Designing a minibinder for a bacterial Arm DNA-binding domain-containing protein

Target sequence: MNISINAVFRKDRLNNQNAAPVHLRLTQNRKLKHISTGVTLNINEWDFENQRVKGQTPELQALQLRIDTKIDELRRKIKRLEALEVEVTLDNLLETNGRKINCTVGEYLKQTIERLETLGKYGSASKHRSLLSRLSQFRSLNI

Starting binder: NETEEEIEEKQELMFKAIEKLMSLDNGIEPKNQIAEFKDGKYYLSFSYKDDDGEIVNVTLTMTEKEADNFIEVILSLN

Folding the sequences together gives this model.
């Protein structure tokens, strides 16, 4: 099996209360995925050496259980795919519903600007226009 | 030539960049992020719920230079 699953405390996402989400980091070859666990912790509640919740209170143990349960769900899916003799890929582990948009960064920004203006969010639209301009100065993003 | 480590680090930076970009959209958080490097291009995929509650799945395709520019410009925001 060539899929790696690791719990990661998103220290770059600390809020005003020094709390951040825990994600699962999945890798396979040159594909990388983050999955939300739904768990948010204070930075002092995470054991960075062992990559797990630090602490023995029932509340903290329940959070570690949520993380472990999510990992177990993924591992069960992997075993199901293996039993069906289906190649195990990050794509096969994930079901996607909803509509799909494939585009460039420039096209995404243009669509976002149009949506924000339709919603009357002109300040945000202006910020996105500035970004589109800066990205276009490097090179044409629409080609 | 990019090493596997350089590709992976750039992919992590692309996740941070799209998270920062979407935070400008009233705190919309991208979900189910996937980054792939294939045939000299980067593909950044993510999903969110639109105003009607429907799931939208986006894949951004970038050359290596476009990915560098995307990361640099977005992560330089204050």
């Amino acid at each position: 099996m060539n899929i790696s699953i690791n719990a990661v405390f998103r220290k770059d996402r600390l809020n005003n209360q020094n709390a951040a989400p825990v994600h699962l980091r999945l890798t396979q070859n040159r594909k990388l995925k983050h999955i939300s666990t739904g768990v948010t912790l204070n930075i002092n509640e995470w054991d960075f050496e062992n990559q797990r919740v630090k602490g023995q209170t029932p509340e903290l143990q329940a959070l570690q259980l949520r993380i472990d349960t999510k990992i177990d769900e993924l591992r069960r899916k992997i075993k199901r795919l293996e039993a069906l003799e289906v190649e195990v890929t990050l794509d096969n582990l994930l079901e996607t519903n909803g509509r799909k948009i494939n585009c460039t960064v420039g096209e995404y920004l243009k669509q976002t600007i149009e949506r924000l203006e339709t919603l009357g969010k002109y300040g945000s639209a202006s910020k996105h226009r500035s970004l589109l301009s800066r990205l276009s100065q490097f090179r044409s993003l629409n080609i | 030539n990019e090493t596997e480590e350089e590709i992976e680090e750039k992919q992590e930076l692309m996740f941070k960049a799209i998270e920062k970009l979407m935070s400008l959209d009233n705190g919309i958080e991208p979900k189910n992020q996937i980054a792939e490097f294939k045939d000299g291009k980067y593909y950044l995929s993510f999903s969110y719920k639109d105003d009607d509650g429907e799931i939208v799945n986006v894949t951004l395709t970038m050359t290596e230079k476009e990915a560098d520019n995307f990361i640099e410009v977005i992560l330089s925001l204050n």

All structures and outcomes here come from computer prediction, and none has been tested in the laboratory.

1. Problem: Binder residues I55 and N57, in the third strand, pair through their backbones with the target strand at R99 and I101, and touch target N97 and K100. What does I55L/N57H do? Solution: Predicted binding is about the same, so the starting design stays. Both new residues keep the pairing, and H57 also reaches target T96. These backbone hydrogen bonds probably ask little of the side chains.

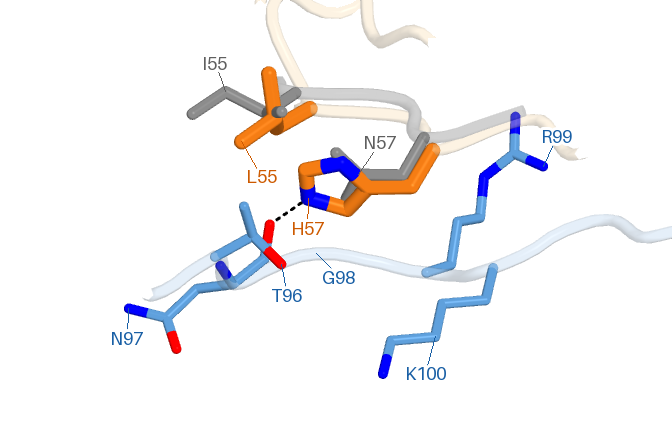
I55L/N57H beside target T96 to K100, with old side chains gray, new ones orange and target residues blue. Only one of the repeated predictions is pictured each time, with dashes for its possible hydrogen bonds; the text goes by what most predictions agree on, which may be fewer bonds.

2. Problem: In the binder's first helix, F15 rests against target L32, K33 and H34, while E19 forms salt bridges with target R10 and R13 near the like-charged D12. How does F15M/E19N fare? Solution: The model finds it about as likely to bind, and it is not kept. Neither new residue holds a steady contact, though binder D51 now meets target L119. The contacts do not explain why these losses cost so little.

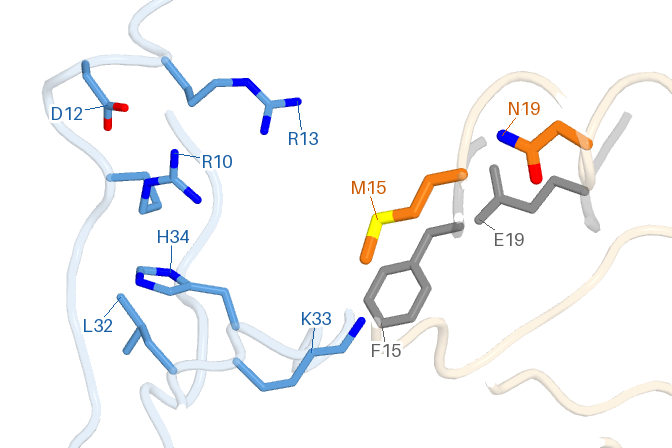
F15M/E19N with target R10, D12, R13 and L32 to H34.

3. Problem: The binder's K16, in the first helix, touches target D12, and its loop residue Q33 shares a backbone hydrogen bond with target H34. What follows from K16E/Q33P? Solution: No real change in binding is predicted, and the starting design stands. E16 sets a negative charge beside D12, and P33 only grazes target L32 to H34. Neither original side chain seems essential.

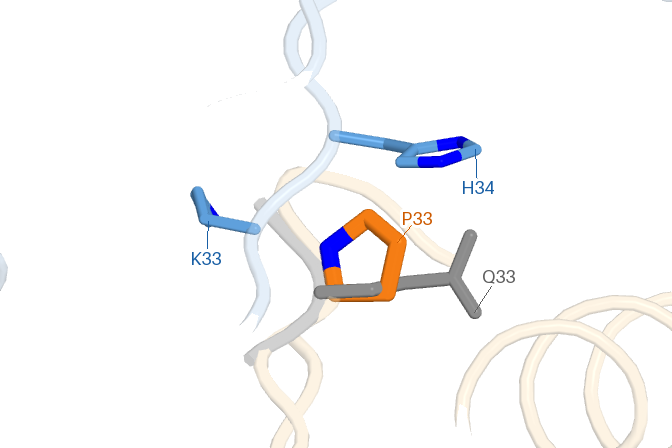
Q33P next to target K33 and H34.

4. Problem: Besides K16 against target D12, the binder's first helix offers D25, which forms a salt bridge with target R115. Binder S47, in the second strand, has no steady contact. What about K16Q/D25T/S47E? Solution: This design is predicted to bind better and becomes the best design so far. Q16 still touches D12, T25 hydrogen bonds to target H128, and E47 merely brushes the target. Binder Y48 also settles against R115. Exchanging a salt bridge for these contacts may suit the target's helices, but no single mutation can take the credit.

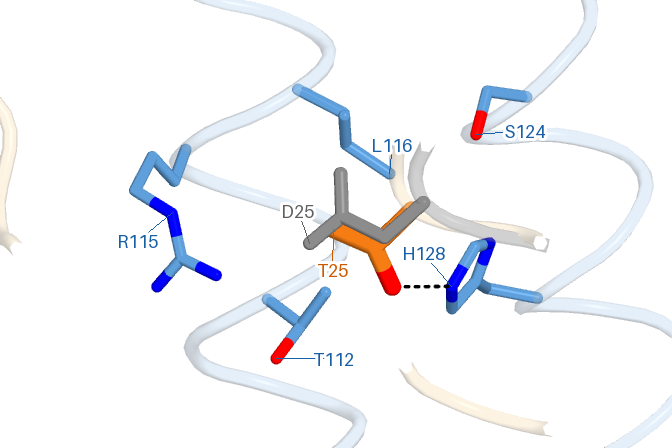
D25T among target T112, R115, L116, S124 and H128.

5. Problem: In the binder's first strand, I34 lies against target K31 and K33, and F37 meets target R30 through both packing and a backbone hydrogen bond. How does I34T/F37L compare with design 4? Solution: By the model it is more likely to bind, so both mutations are carried forward. T34 keeps touching K31 and hydrogen bonds to K33, L37 preserves the R30 contacts, and binder Q33 regains its backbone bond to target H34. A small hydroxyl-bearing residue plausibly suits these lysines, although the leucine may contribute too.

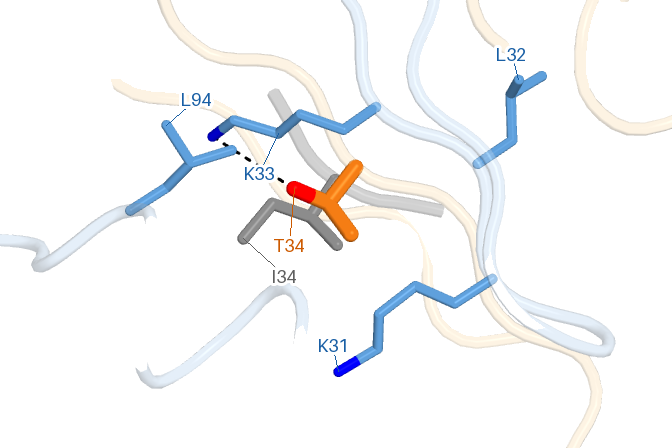
I34T with target K31, L32, K33 and L94.

6. Problem: In the best design so far, binder E19 forms a salt bridge with target R10, and binder I55 touches target G98 while pairing with R99. What happens with E19Q/I55Y? Solution: Predicted binding is worse, and design 5 stays. Q19 hydrogen bonds to target R13 but has no salt bridge. Y55 keeps the pairing and loses G98, and the first helix sheds contacts with target K33, L109 and L116. Since design 2 tolerates a neutral residue at 19, the bulky tyrosine is a reasonable suspect.

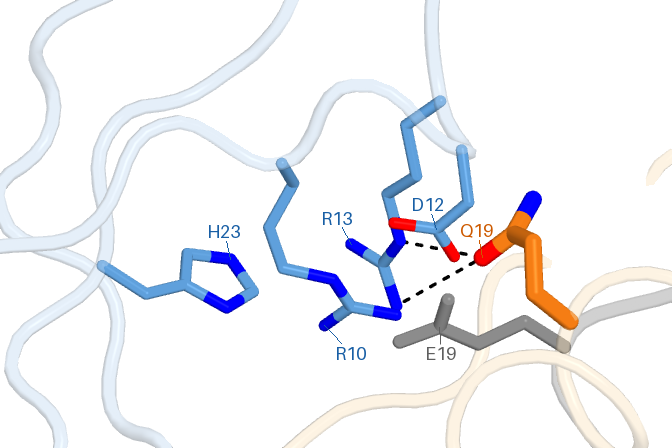
E19Q near target R10, D12, R13 and H23.

7. Problem: Binder F15 covers target L32 to H34, and binder T61, in the third strand, pairs with the backbone of target C103. What is the effect of F15K/T61D? Solution: The design is far less likely to bind, by the model, and is dropped. D61 keeps its backbone bond, but K15 has no steady partner, the binder shifts, and its E4 and I7 leave target R30. A lysine may be unwelcome on a face rich in positive charge, though aspartate, a poor strand former, could share the blame.

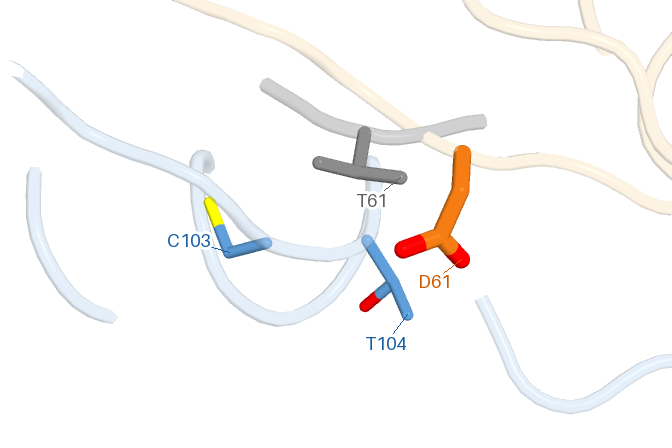
T61D beside target C103 and T104.

8. Problem: Take the same binder F15, on target L32 to H34, together with binder I55, by target G98 and R99. Where does F15H/I55M lead? Solution: It is predicted to bind worse than design 5 and is set aside. H15 keeps all three neighbors and even hydrogen bonds to the L32 backbone. M55 loses G98, and binder E4 no longer lies against target R30. Position 15 may prefer a nonpolar side chain, or methionine may fit poorly at 55.

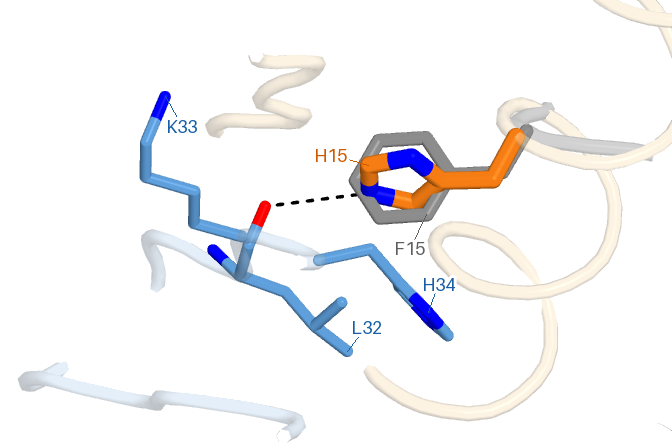
F15H with target L32, K33 and H34.

9. Problem: In the binder's third strand, V56 nestles against target R99 and I101, and T59 pairs with the backbones of target I101 and C103. How does V56W/T59N do? Solution: The model rates it less likely to bind, so neither mutation is kept. W56 holds the same neighbors and N59 adds a hydrogen bond to target N102, but binder D50 loses its salt bridge to R99. Valine and threonine branch close to the backbone, which favors strands, and losing that shape may outweigh the new bond.

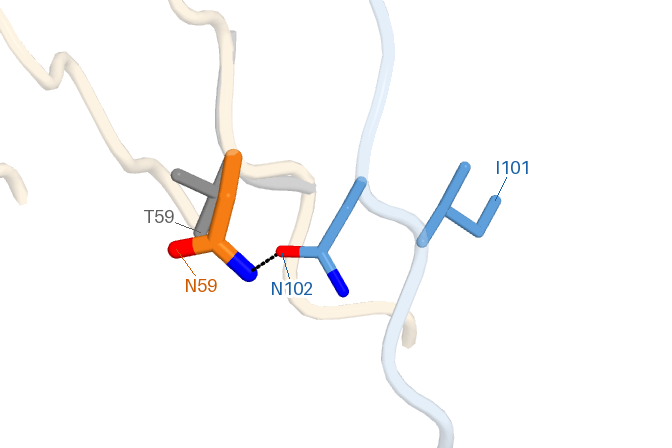
T59N next to target I101 and N102.

10. Problem: Binder I7, early in the first helix, leans on target R30, and binder Q33 bonds to the backbone of target H34. What comes of I7V/Q33M? Solution: The prediction is essentially unchanged, leaving design 5 in place. The shorter V7 loses steady contact with R30, while M33 keeps the backbone bond. The contact made by I7 appears dispensable here.

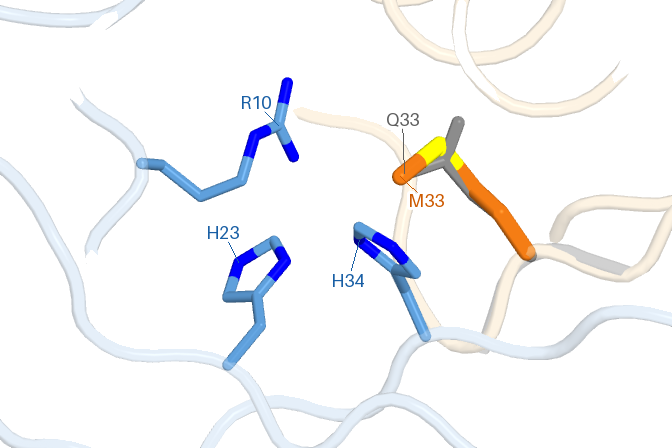
Q33M with target R10, H23 and H34.

11. Problem: Binder E19 forms a salt bridge with target R10. In the binder's second helix, N69 hydrogen bonds to the backbone of target L135 and touches F138. What does E19K/N69E bring? Solution: Binding is predicted to be far worse, and the design is discarded. K19 lies against target R13 with no salt bridge, and E69 trades the L135 bond for one to target S140. A positive charge among arginines is a likely cause, though an acid beside the nonpolar F138 may also hurt.

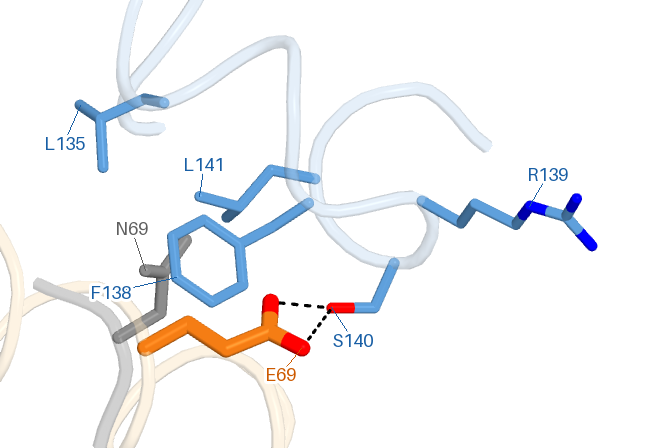
N69E near target L135 and F138 to L141.

12. Problem: In the binder's first helix, Q11 hydrogen bonds to the backbone of target R30 and touches L32. Binder T34 touches target K31 and hydrogen bonds to K33. What about Q11A/T34V? Solution: This design is much less likely to bind, by the model, and is not kept. A11 and V34 still touch the target, but both hydrogen bonds vanish, and binder E4 and L37 slip off the R30 side chain. Since the starting design manages with a nonpolar residue at 34, losing Q11 may be the larger cost.

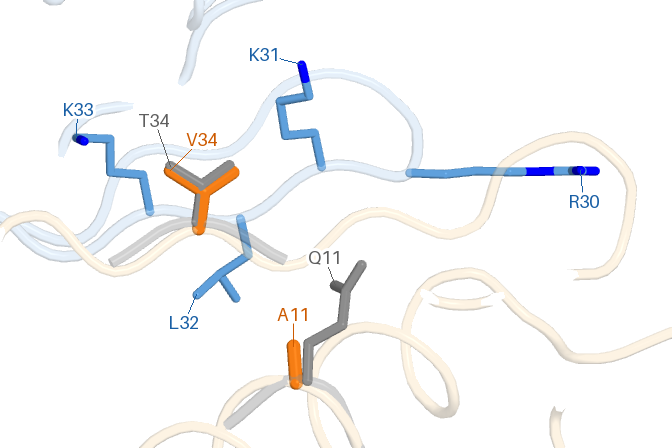
Q11A/T34V along target R30 to K33.

13. Problem: Binder L37 pairs with and rests on target R30, while binder N69 contacts target L135 and F138. How does L37Y/N69W compare? Solution: It is predicted to bind about as well as design 5, which stays. Y37 retains both R30 contacts. W69 gives up the hydrogen bond but spreads over target R134, L135 and F138, while nonpolar contacts elsewhere with target V105, L109 and L135 disappear. Both sites seem to have room for a ring, and gains and losses may cancel.

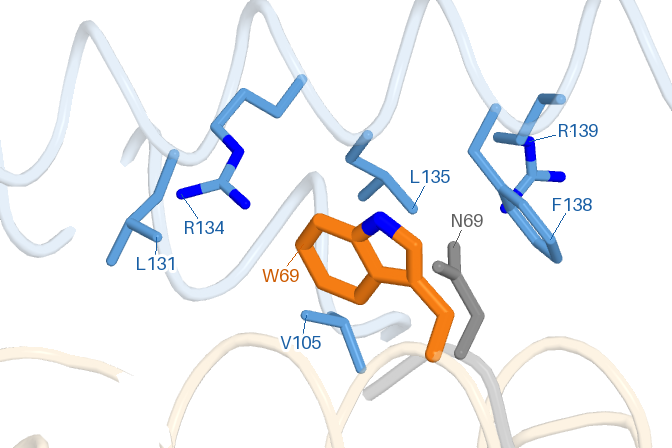
N69W among target V105, L131, R134, L135, F138 and R139.

14. Problem: Binder I7 touches target R30, F46 in the binder's second strand sits against target Y108, and E72 in its second helix has no steady partner. What results from I7M/F46S/E72D? Solution: The model predicts far worse binding, and all three mutations are dropped. M7 still touches R30 and D72 remains free, but S46 loses Y108. Binder M22 and T25 now meet that tyrosine, and binder E4 leaves R30. Removing a large aromatic side chain probably disturbs both the interface and the binder's own packing, though its effect is not isolated.

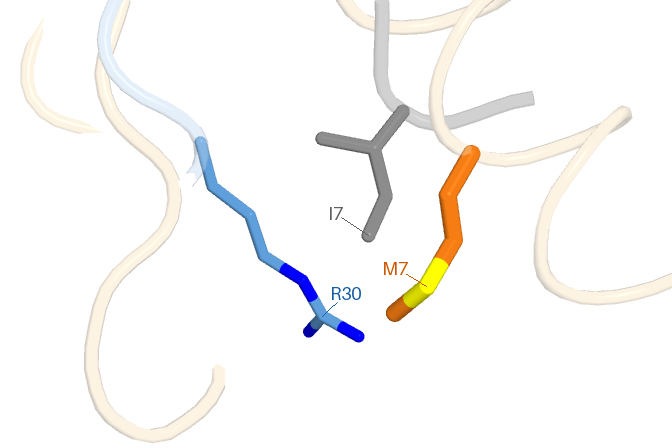
I7M beside target R30.

15. Problem: The backbone of binder L24, in the first helix, hydrogen bonds to target S124. Binder T34 contacts target K31 and K33, and V58 in the third strand touches target Y108. What does L24W/T34D/V58M do? Solution: It is less likely to bind, by the model, so design 5 remains. W24 lies on target K127 without the S124 bond, and M58 adds target I101. D34 forms a salt bridge with K31, but loses K33 and approaches target D91. That repulsion, or the added bulk at 24 and 58, could explain the decline.

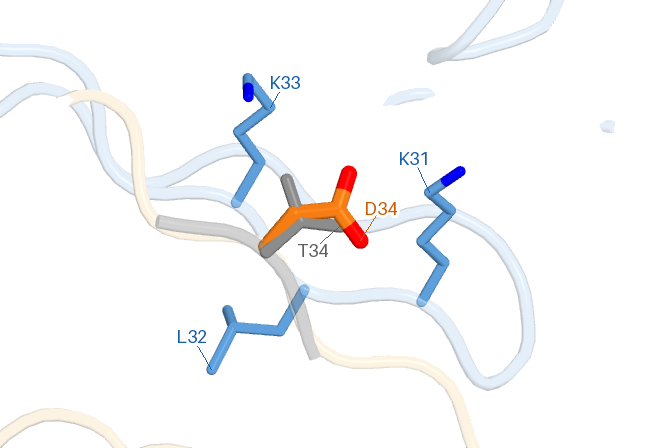
T34D with target K31, L32 and K33.

16. Problem: Binder F15 lies across target L32, K33 and H34, and binder Q33 bonds to the H34 backbone. How does F15I/Q33P fare? Solution: Better binding is predicted, making this the best design so far. I15 touches L32 and H34, P33 keeps the backbone bond and also presses against H34, and binder T34 now lies against K33. A compact nonpolar residue and a stiffer loop may fit this strand together. Proline brings no gain in design 3, so either the isoleucine or the changed surroundings probably matter.

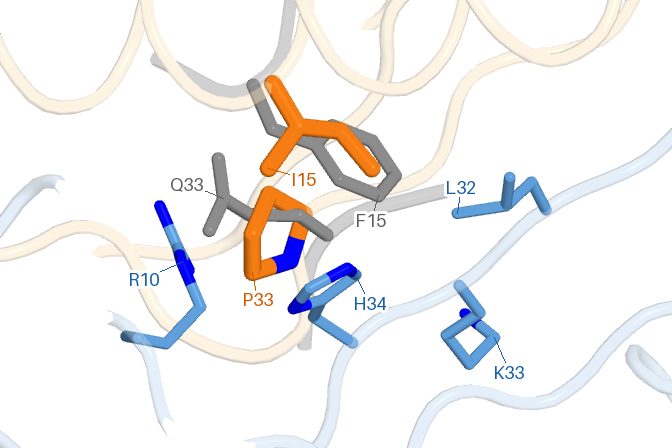
F15I/Q33P with target R10, L32, K33 and H34.

17. Problem: Binder N26, in the first helix, only skims the target helices around Y108 and H128. Binder E36, in the first strand, forms a salt bridge with target K31. What happens with N26R/E36N? Solution: The model sees about the same likelihood of binding as for design 16, and neither mutation is kept. R26 lies against the like-charged target R115, and N36 touches K31 without a salt bridge. New contacts from binder L21 and T25 to Y108 may offset the poorer charge pairing.

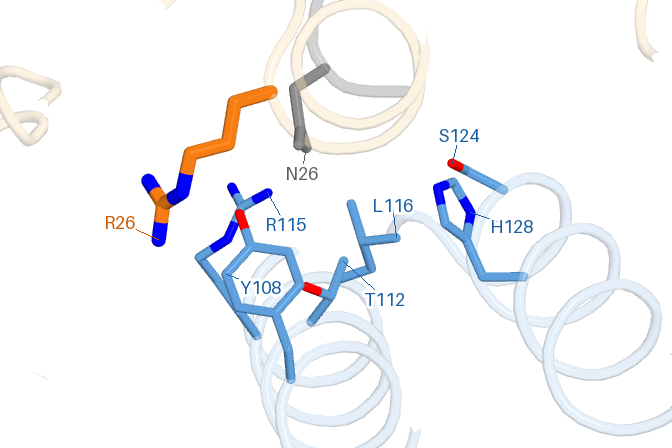
N26R among target Y108, T112, R115, L116, S124 and H128.

The best overall is design 16, which carries F15I/K16Q/D25T/Q33P/I34T/F37L/S47E. It has a confidently modelled interface and is predicted to bind far better than the starting design.

Final binder: NETEEEIEEKQELMIQAIEKLMSLTNGIEPKNPTAELKDGKYYLSFEYKDDDGEIVNVTLTMTEKEADNFIEVILSLN

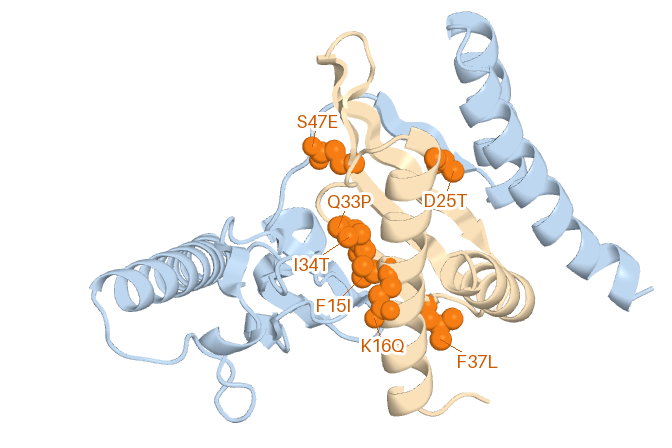
The whole final complex, with the target pale blue, the binder pale orange and the side chains that differ from the start as orange spheres.

What does this target want from a binder? The predictions favor backbone pairing along two target strands: binder positions 33 to 37 against target R30 to H34, and binder 55 to 61 against target R99 to C103. The first pairing does well with proline at 33, threonine at 34 and leucine at 37, and the second with its branched I55, V56, T59 and T61.

Around these strands, the model favors isoleucine at binder 15 against target L32 and H34, glutamine at 11 to bond with the R30 backbone, and threonine at 25 by target H128. Nonpolar binder residues F46, V58, L60, M62 and F70 cover target V105 and Y108, while V73, I74 and L77 cover L131 and L135. Acidic binder residues, including E4, E8, E12, E19, E29 and D50, complement the target's many arginines.

The predictions argue against polar or positive residues at binder 15, lysine at 19, shrinking Q11 or F46, and bulkier residues at 55, 56 or 58. Every design changes several residues at once, so these preferences are inferences. An added hydrogen bond or salt bridge is no guarantee, since several designs gain one and are still predicted to bind worse.